Mutating a helical minibinder against a radical SAM domain protein

The target is a radical SAM domain protein from Desulfamplus magnetovallimortis.

Target sequence: MAQKAGVSVISFGVESKNRSILNYYNKSIDFKLLDEILEEADRVGVFTIGNFIVGAPDDDEETIQESLNYAIHSRFDDVNVKLLDYMIGSELYERLPENIKKGHIHLFSCSENGLTKHSKAELMAFQDKFLTEFQNSRKLKLLMKINKNGPPYYTEKIG

Starting binder sequence: MKRSEAKALIRFIRSALREILRLAREIRAGDEDVLYTKRELKEALRSAKRLIRRLKRTSPSLRREIERLEELFRDVRDFVYSS

The two are predicted to dock like this:
């Protein structure tokens, strides 16, 4: 059996579906264009990964759910979900007040660090829910797309 | 179909059926944030049925496991189709 050729993978920085949260990251995303790009990637067999961040100061359960809803209904093959971490040298870190920075090389955006209303544990729970629900949604989409030649292909994806 | 592939497919279908049931329970409970419609759950059930039929034809040595999967399928189908 010939070894499979490497699959092309493209990773996208989405961060959030919510416009206010995106503005916090200084990002503007044309989601209609993104969806078109993902559709073409799917057609030509390119694997796509959406990167999301939870923990912006104004992030809450509703804004995180908005991102999850988008991800599940999108053509993304996979997602990564990160907790916001303010790294020294980054634009976001440099915007923090000096009394918060206190010489730290990095700071997670959580209530323990005075940066958001949610504890680190709560943000990790949002992250876990996001990943779990997204992964489950891909199972059902695979089931709904199976055709006459589907089982061998989907078995590789499943395993 | 290889035995290892059949076992993996059985695990996948079981996991998907459990997720369909979980979603169907949320719909019946009136949860407005359920990400799949009842129609989409029915589509997934039809796909699961086709895969189970293929397992029965191609993996007779796994008859007991497939029969347990069919029992779960019927229970989930009945729940989804009940109003």
């Amino acid at each position: 059996m010939a070894q499979k050729a490497g699959v092309s993978v493209i990773s996208f920085g989405v961060e959030s579906k919510n416009r206010s949260i995106l503005n916090y990251y200084n990002k503007s995303i044309d989601f209609k264009l993104l969806d078109e790009i993902l559709e073409e990637a799917d057609r030509v067999g390119v694997f796509t990964i959406g990167n999301f961040i939870v923990g912006a100061p104004d992030d809450d359960e509703e804004t995180i759910q908005e991102s999850l809803n988008y991800a599940i209904h999108s053509r993304f093959d996979d997602v990564n979900v990160k907790l916001l971490d303010y790294m020294i040298g980054s634009e976001l870190y440099e915007r923090l007040p000096e009394n918060i920075k206190k010489g730290h090389i990095h700071l997670f955006s959580c209530s323990e660090n005075g940066l958001t209303k949610h504890s680190k544990a709560e943000l990790m729970a949002f992250q876990d829910k996001f990943l779990t629900e997204f992964q489950n949604s891909r199972k059902l989409k695979l089931l709904m797309k199976i055709n006459k030649n589907g089982p061998p292909y989907y078995t590789e994806k499943i395993g | 179909m290889k035995r290892s592939e059949a076992k993996a497919l059985i695990r996948f279908i079981r996991s998907a059926l459990r997720e369909i049931l979980r979603l169907a329970r949320e719909i019946r409970a009136g949860d407005e944030d359920v990400l799949y419609t009842k129609r989409e759950l029915k589509e997934a059930l039809r796909s699961a049925k086709r895969l189970i039929r293929r397992l029965k034809r191609t993996s007779p040595s796994l008859r007991r496991e497939i029969e347990r999967l069919e029992e779960l399928f019927r229970d989930v189908r009945d729940f989804v189709y009940s109003s």

All structures here are computed, and so is every verdict on whether a mutation strengthens, weakens or preserves binding; nothing is measured.

The first mutant of the binder is L35D/E43D/R54K, and its predicted affinity is lower than that of the starting design. Originally, loop residue L35 rests against target I72 and H73, while E43 and R54 on the second helix meet target M144 and P151. The mutant cannot be placed reliably, so its contacts are unknown. Putting a charge beside the nonpolar I72 is one plausible cost. The starting design is kept.

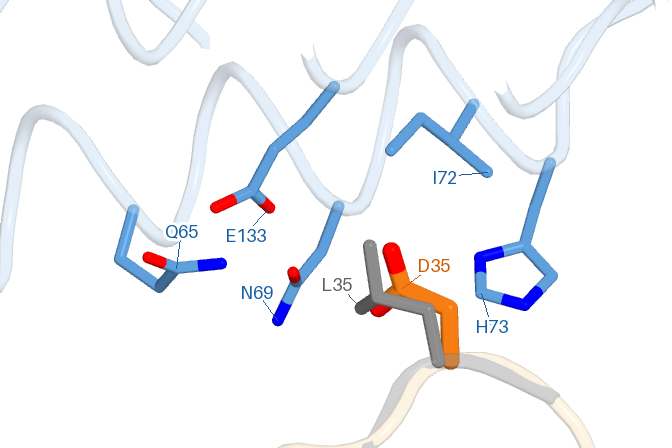
L35D overlaid on the earlier pose near target I72 and H73, with the old side chain gray, the new one orange and target residues blue. Dashes in these pictures mark polar contacts in a single prediction; the description keeps to bonds found in a majority of the models.

With L35Y alone, predicted affinity increases. The tyrosine keeps the contact with target I72 and the backbone hydrogen bond to H73, and it also reaches target E133, N136 and S137. An aromatic ring with a polar tip seems to suit this partly nonpolar, partly polar surface. Elsewhere, binder E43 gains a salt bridge to target K148. This becomes the best design so far.

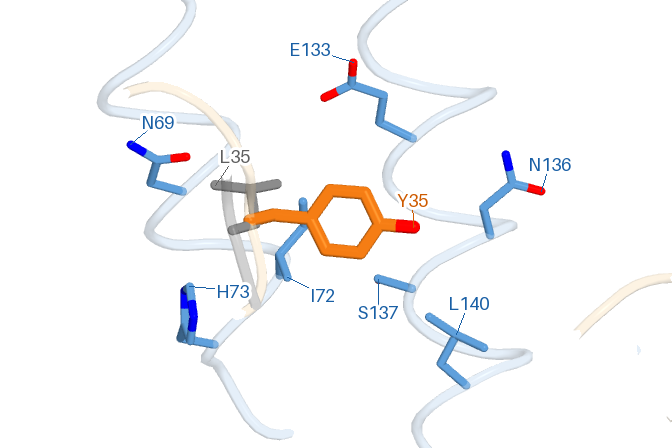
L35Y among target I72, H73, E133, N136 and S137.

Adding E26R/D33W/R54Y is predicted to boost binding further. On the first helix, E26 had no lasting contact, whereas arginine forms a salt bridge with target E133, as binder R22 now does too. In the loop, W33 touches target E62 as well as Q65, and Y54 takes over the contact with target P151, although the bridge to K148 is lost. Better charge matching and broader aromatic surfaces may both help. All three mutations are carried forward.

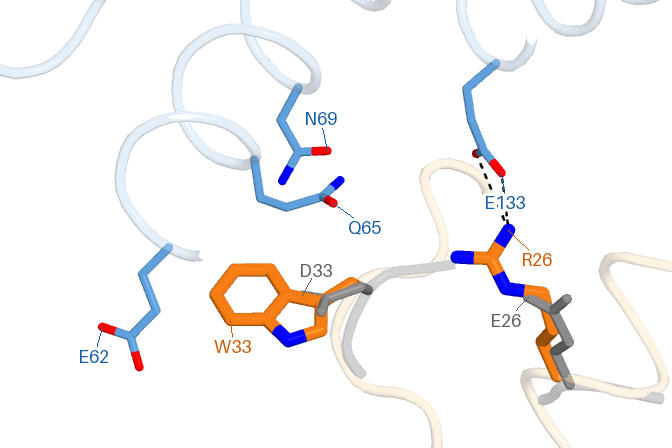
D33W and E26R with target E62, Q65, N69 and E133.

For S15V/E19D/R50Q, predicted affinity decreases sharply. Valine cannot make the hydrogen bond that binder S15 made to target K139. The shorter D19 pairs with that lysine but gives up target N136 and L140, while Q50 preserves a hydrogen bond to target N147. The binder shifts, and its R22 loses the bridge to E133. One new salt bridge apparently does not repay these losses, and the mutant is dropped.

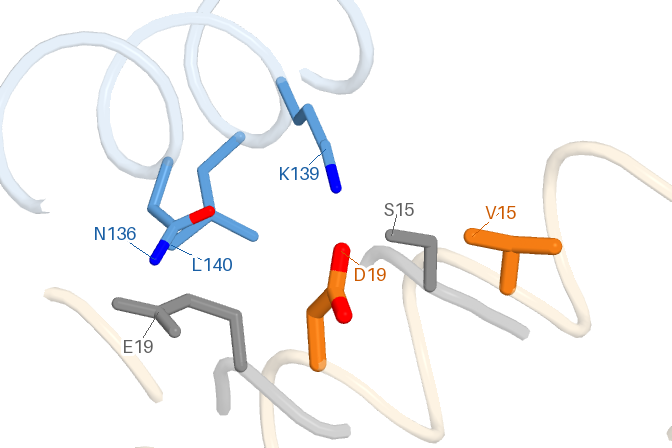
E19D and S15V beside target N136, K139 and L140.

Next, L9I/A44M/Y54M is predicted to diminish binding. On the first helix, I9 gains contacts with target Y154 and T155. On the second, M44 adds target L140 to M144, and M54 still meets P151. Meanwhile binder Y36 loses target M144, and Y35 loses a hydrogen bond to the backbone of target S137. These mixed changes offer no clear explanation, and none of the mutations is kept.

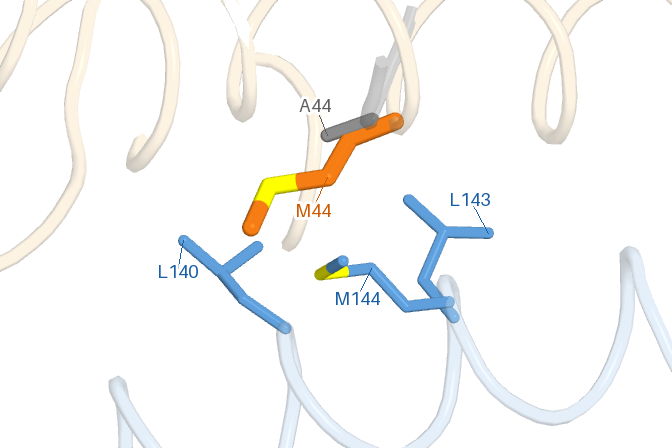
A44M next to target L140, L143 and M144.

W33Y/S47A/A48I has a much lower predicted affinity than the best design so far. The smaller Y33 keeps target Q65 but loses E62, and A47 retains the serine's contacts with target L143 and N147. I48 presses against L143, which alanine only grazed. A bulky, branched residue here may pry the surfaces apart, which would fit the loss of the bridge from binder R22 to target E133. This mutant is also set aside.

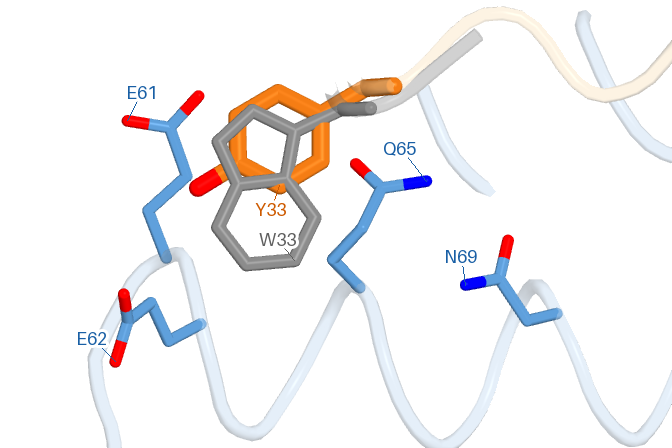
W33Y near target E61, E62, Q65 and N69.

Predicted affinity also decreases steeply with S15Y/A48H/Y54F. No dependable bound structure emerges, so only the old contacts can guide us: binder S15 hydrogen-bonded to target K139, A48 lay just beside L143, and Y54 covered P151. Two small residues become large at once, making crowding a reasonable guess. The best design so far is unchanged.

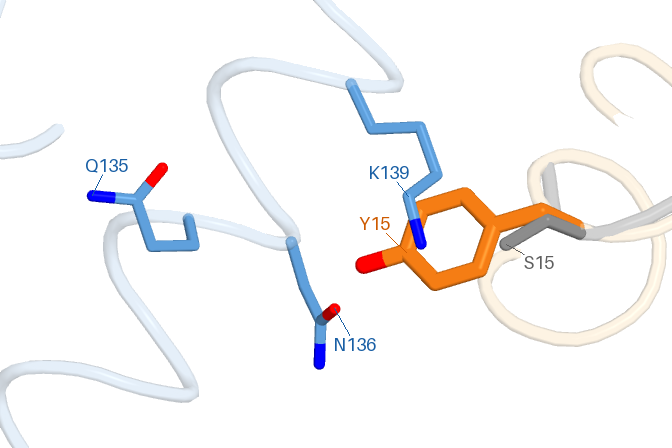
S15Y overlaid on the earlier pose beside target Q135, N136 and K139.

F12V/A44H/S47A is predicted to boost binding greatly. On the first helix, F12 spanned target K139, L142, L143, I146 and I158, whereas valine touches only L142 and I146. H44 reaches target L140 as well as M144, and A47 adds M144 to L143 and N147. The binder settles into a new position, with its L9 against target I146 and its A16 against L143, while S15 leaves K139.

Removing the large ring may let the helices sit more snugly, though no mutant isolates that effect. S47A also appeared in a mutant with much lower predicted affinity, so its own contribution is unclear. All three mutations enter the best design so far.

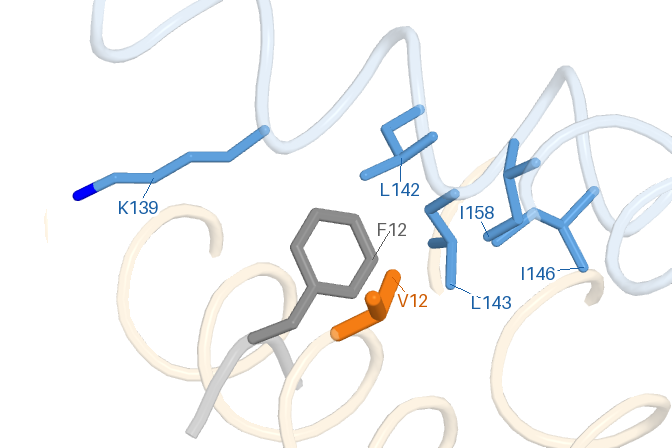
F12V facing target K139, L142, L143, I146 and I158.

The single mutation E19F lowers predicted affinity. Binder E19 lay against target N136 and L140, close to the like-charged E133. Phenylalanine removes that repulsion and adds contact with target S137, but binder R22 loses its bridge to E133 and ends up near the positive K139, and Y35 loses target I72. The ring seems to disturb its neighbors more than it helps, so E19 stays.

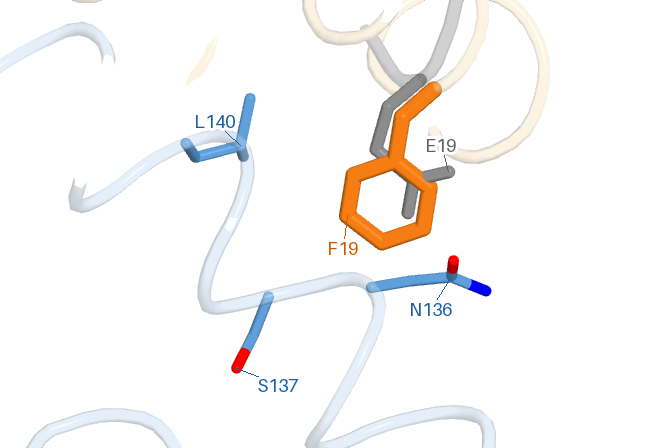
E19F with target N136, S137 and L140.

W33N/Y36D/R50N is predicted to diminish binding severely. In the best design so far, W33 hydrogen-bonds to target E61 and also touches Q65, L68, F126 and K129; asparagine keeps only Q65. Loop residue Y36 covered target I72, S137 and L140, but aspartate scarcely reaches L140. N50 loses the hydrogen bond to target N147. Replacing both rings with short polar groups probably leaves nonpolar target surface uncovered, and the mutant is discarded.

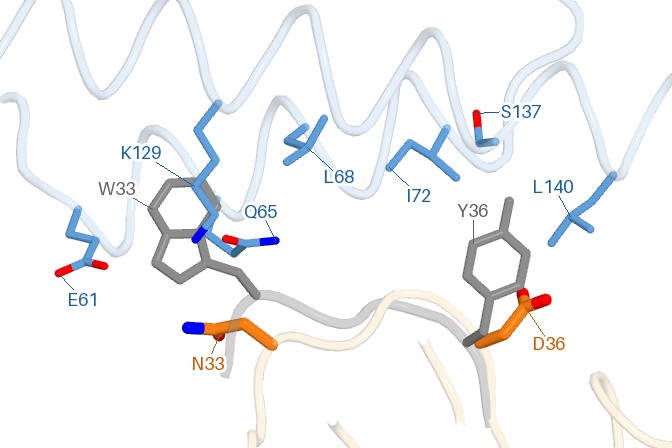
W33N and Y36D with target E61, Q65, L68, I72, K129, S137 and L140.

With R26I/L51F/Y54F, predicted affinity is again far lower. Isoleucine ends the repulsion between binder R26 and target K129, but also the salt bridge to E133. F51 keeps target L143, I146 and N147 while losing P151, and F54 no longer holds P151 or P152. Losing both the charge pair and the cover over the prolines could explain the result. The original three residues stay.

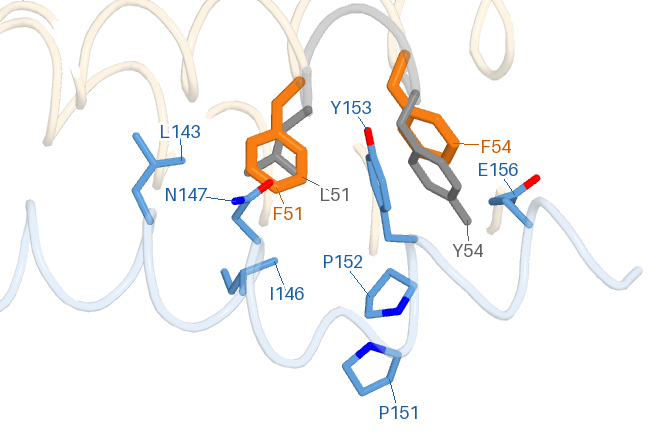
L51F and Y54F near target L143, I146, N147, P151 and P152.

W33P/R50N/S59A leaves predicted affinity about the same. P33 touches only target Q65, N50 again loses the hydrogen bond to N147, and binder position 59 has no stable contact before or after. The losses at 33 and 50 resemble those in W33N/Y36D/R50N, which points to Y36D as the main cost there. That remains an inference, since proline may also stiffen the loop in a way asparagine cannot. The best design so far is retained.

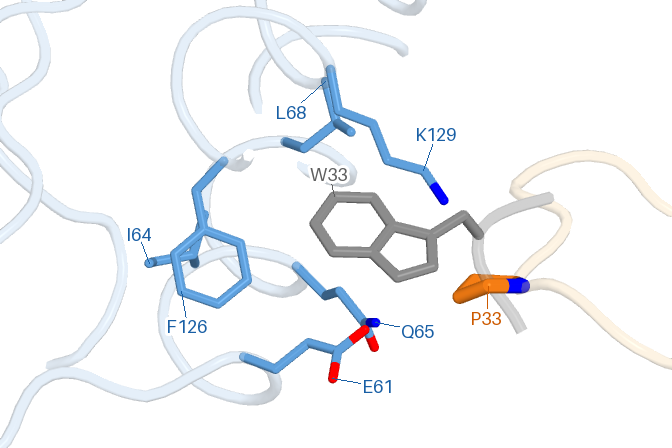
W33P beside target E61, Q65, L68, F126 and K129.

A16M/E43R/R50K brings a large decrease in predicted affinity, and its placement on the target is too uncertain to read contacts from. Beforehand, binder A16 sat against target L143, E43 skimmed M144, and R50 hydrogen-bonded to N147. Methionine may not fit the alanine's space, and R43 may be repelled by target K148, but the causes cannot be separated. None is adopted.

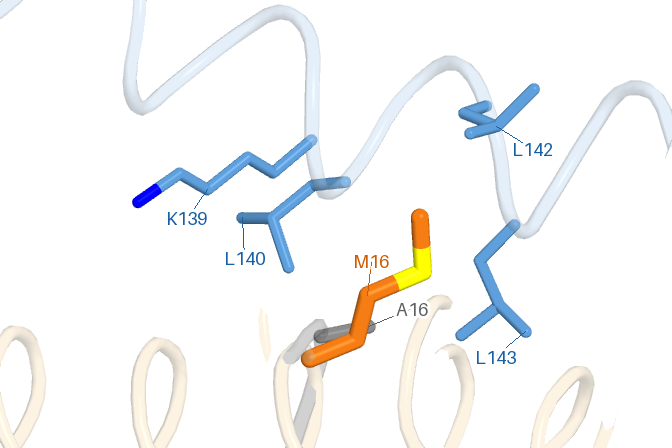
A16M with target K139, L140, L142 and L143.

For E19H/R22T/R50L, predicted affinity is much lower. H19 keeps target N136 and L140 without the repulsion from E133, T22 loses the salt bridge to E133, and L50 cannot hydrogen-bond to N147. Because that hydrogen bond was lost without apparent harm in W33P/R50N/S59A, the missing salt bridge is the stronger suspect. The mutant is not carried forward.

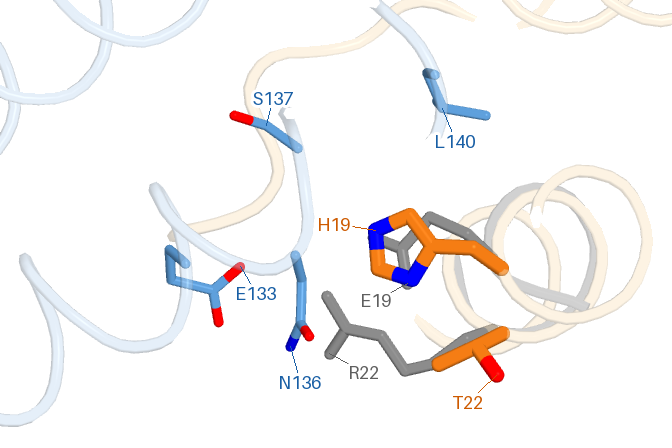
E19H and R22T near target E133, N136, S137 and L140.

With L9Y/E32D/L51I, predicted affinity is essentially unchanged. Y9 keeps target I146 and P151, extends to Y154, T155 and I158, and hydrogen-bonds to the backbone of P151 and T155. I51 loses target L143 and P151, and binder position 32 still only brushes Q65. Gains at 9 may offset losses at 51, or neither may matter much. The best design so far stands.

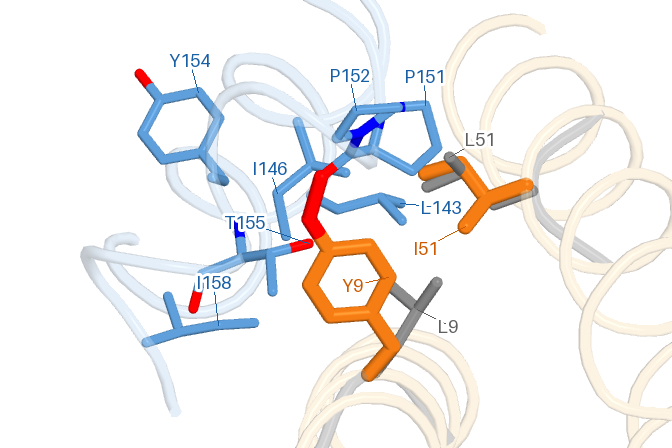
L9Y and L51I among target L143, I146, P151, Y154, T155 and I158.

The best design overall therefore carries F12V/E26R/D33W/L35Y/A44H/S47A/R54Y. Its predicted affinity is far higher than that of the starting design, and its interface is modelled with confidence.

Final binder sequence: MKRSEAKALIRVIRSALREILRLARRIRAGDEWVYYTKRELKEHLRAAKRLIRYLKRTSPSLRREIERLEELFRDVRDFVYSS

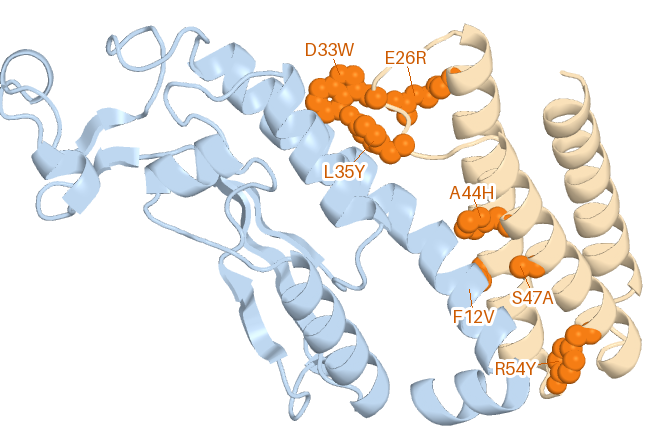
The final complex, with the target pale blue, the binder pale orange and the side chains that differ from the start as orange spheres.

The predictions favor a binder that fits closely over the target's nonpolar L140, L142, L143, M144 and I146. Compact side chains at binder positions 12, 16 and 47 serve this strip, together with L9, I20, H44 and L51, while Y54 covers target P151 and P152. In the loop, the predictions favor tyrosines at 35 and 36, around target I72 and L140. They also favor arginines at binder 22 and 26 to pair with target E133, and glutamate over phenylalanine at 19. Binder positions 9, 33 and 50 appear more tolerant.

The changes to avoid are aspartate at binder 35 or 36, bulk at 15, 16 or 48, and loss of either arginine facing target E133, although each was tested only alongside other mutations. Across these predictions, a close overall fit and matched charges seem to matter more than how much of the target any one side chain touches.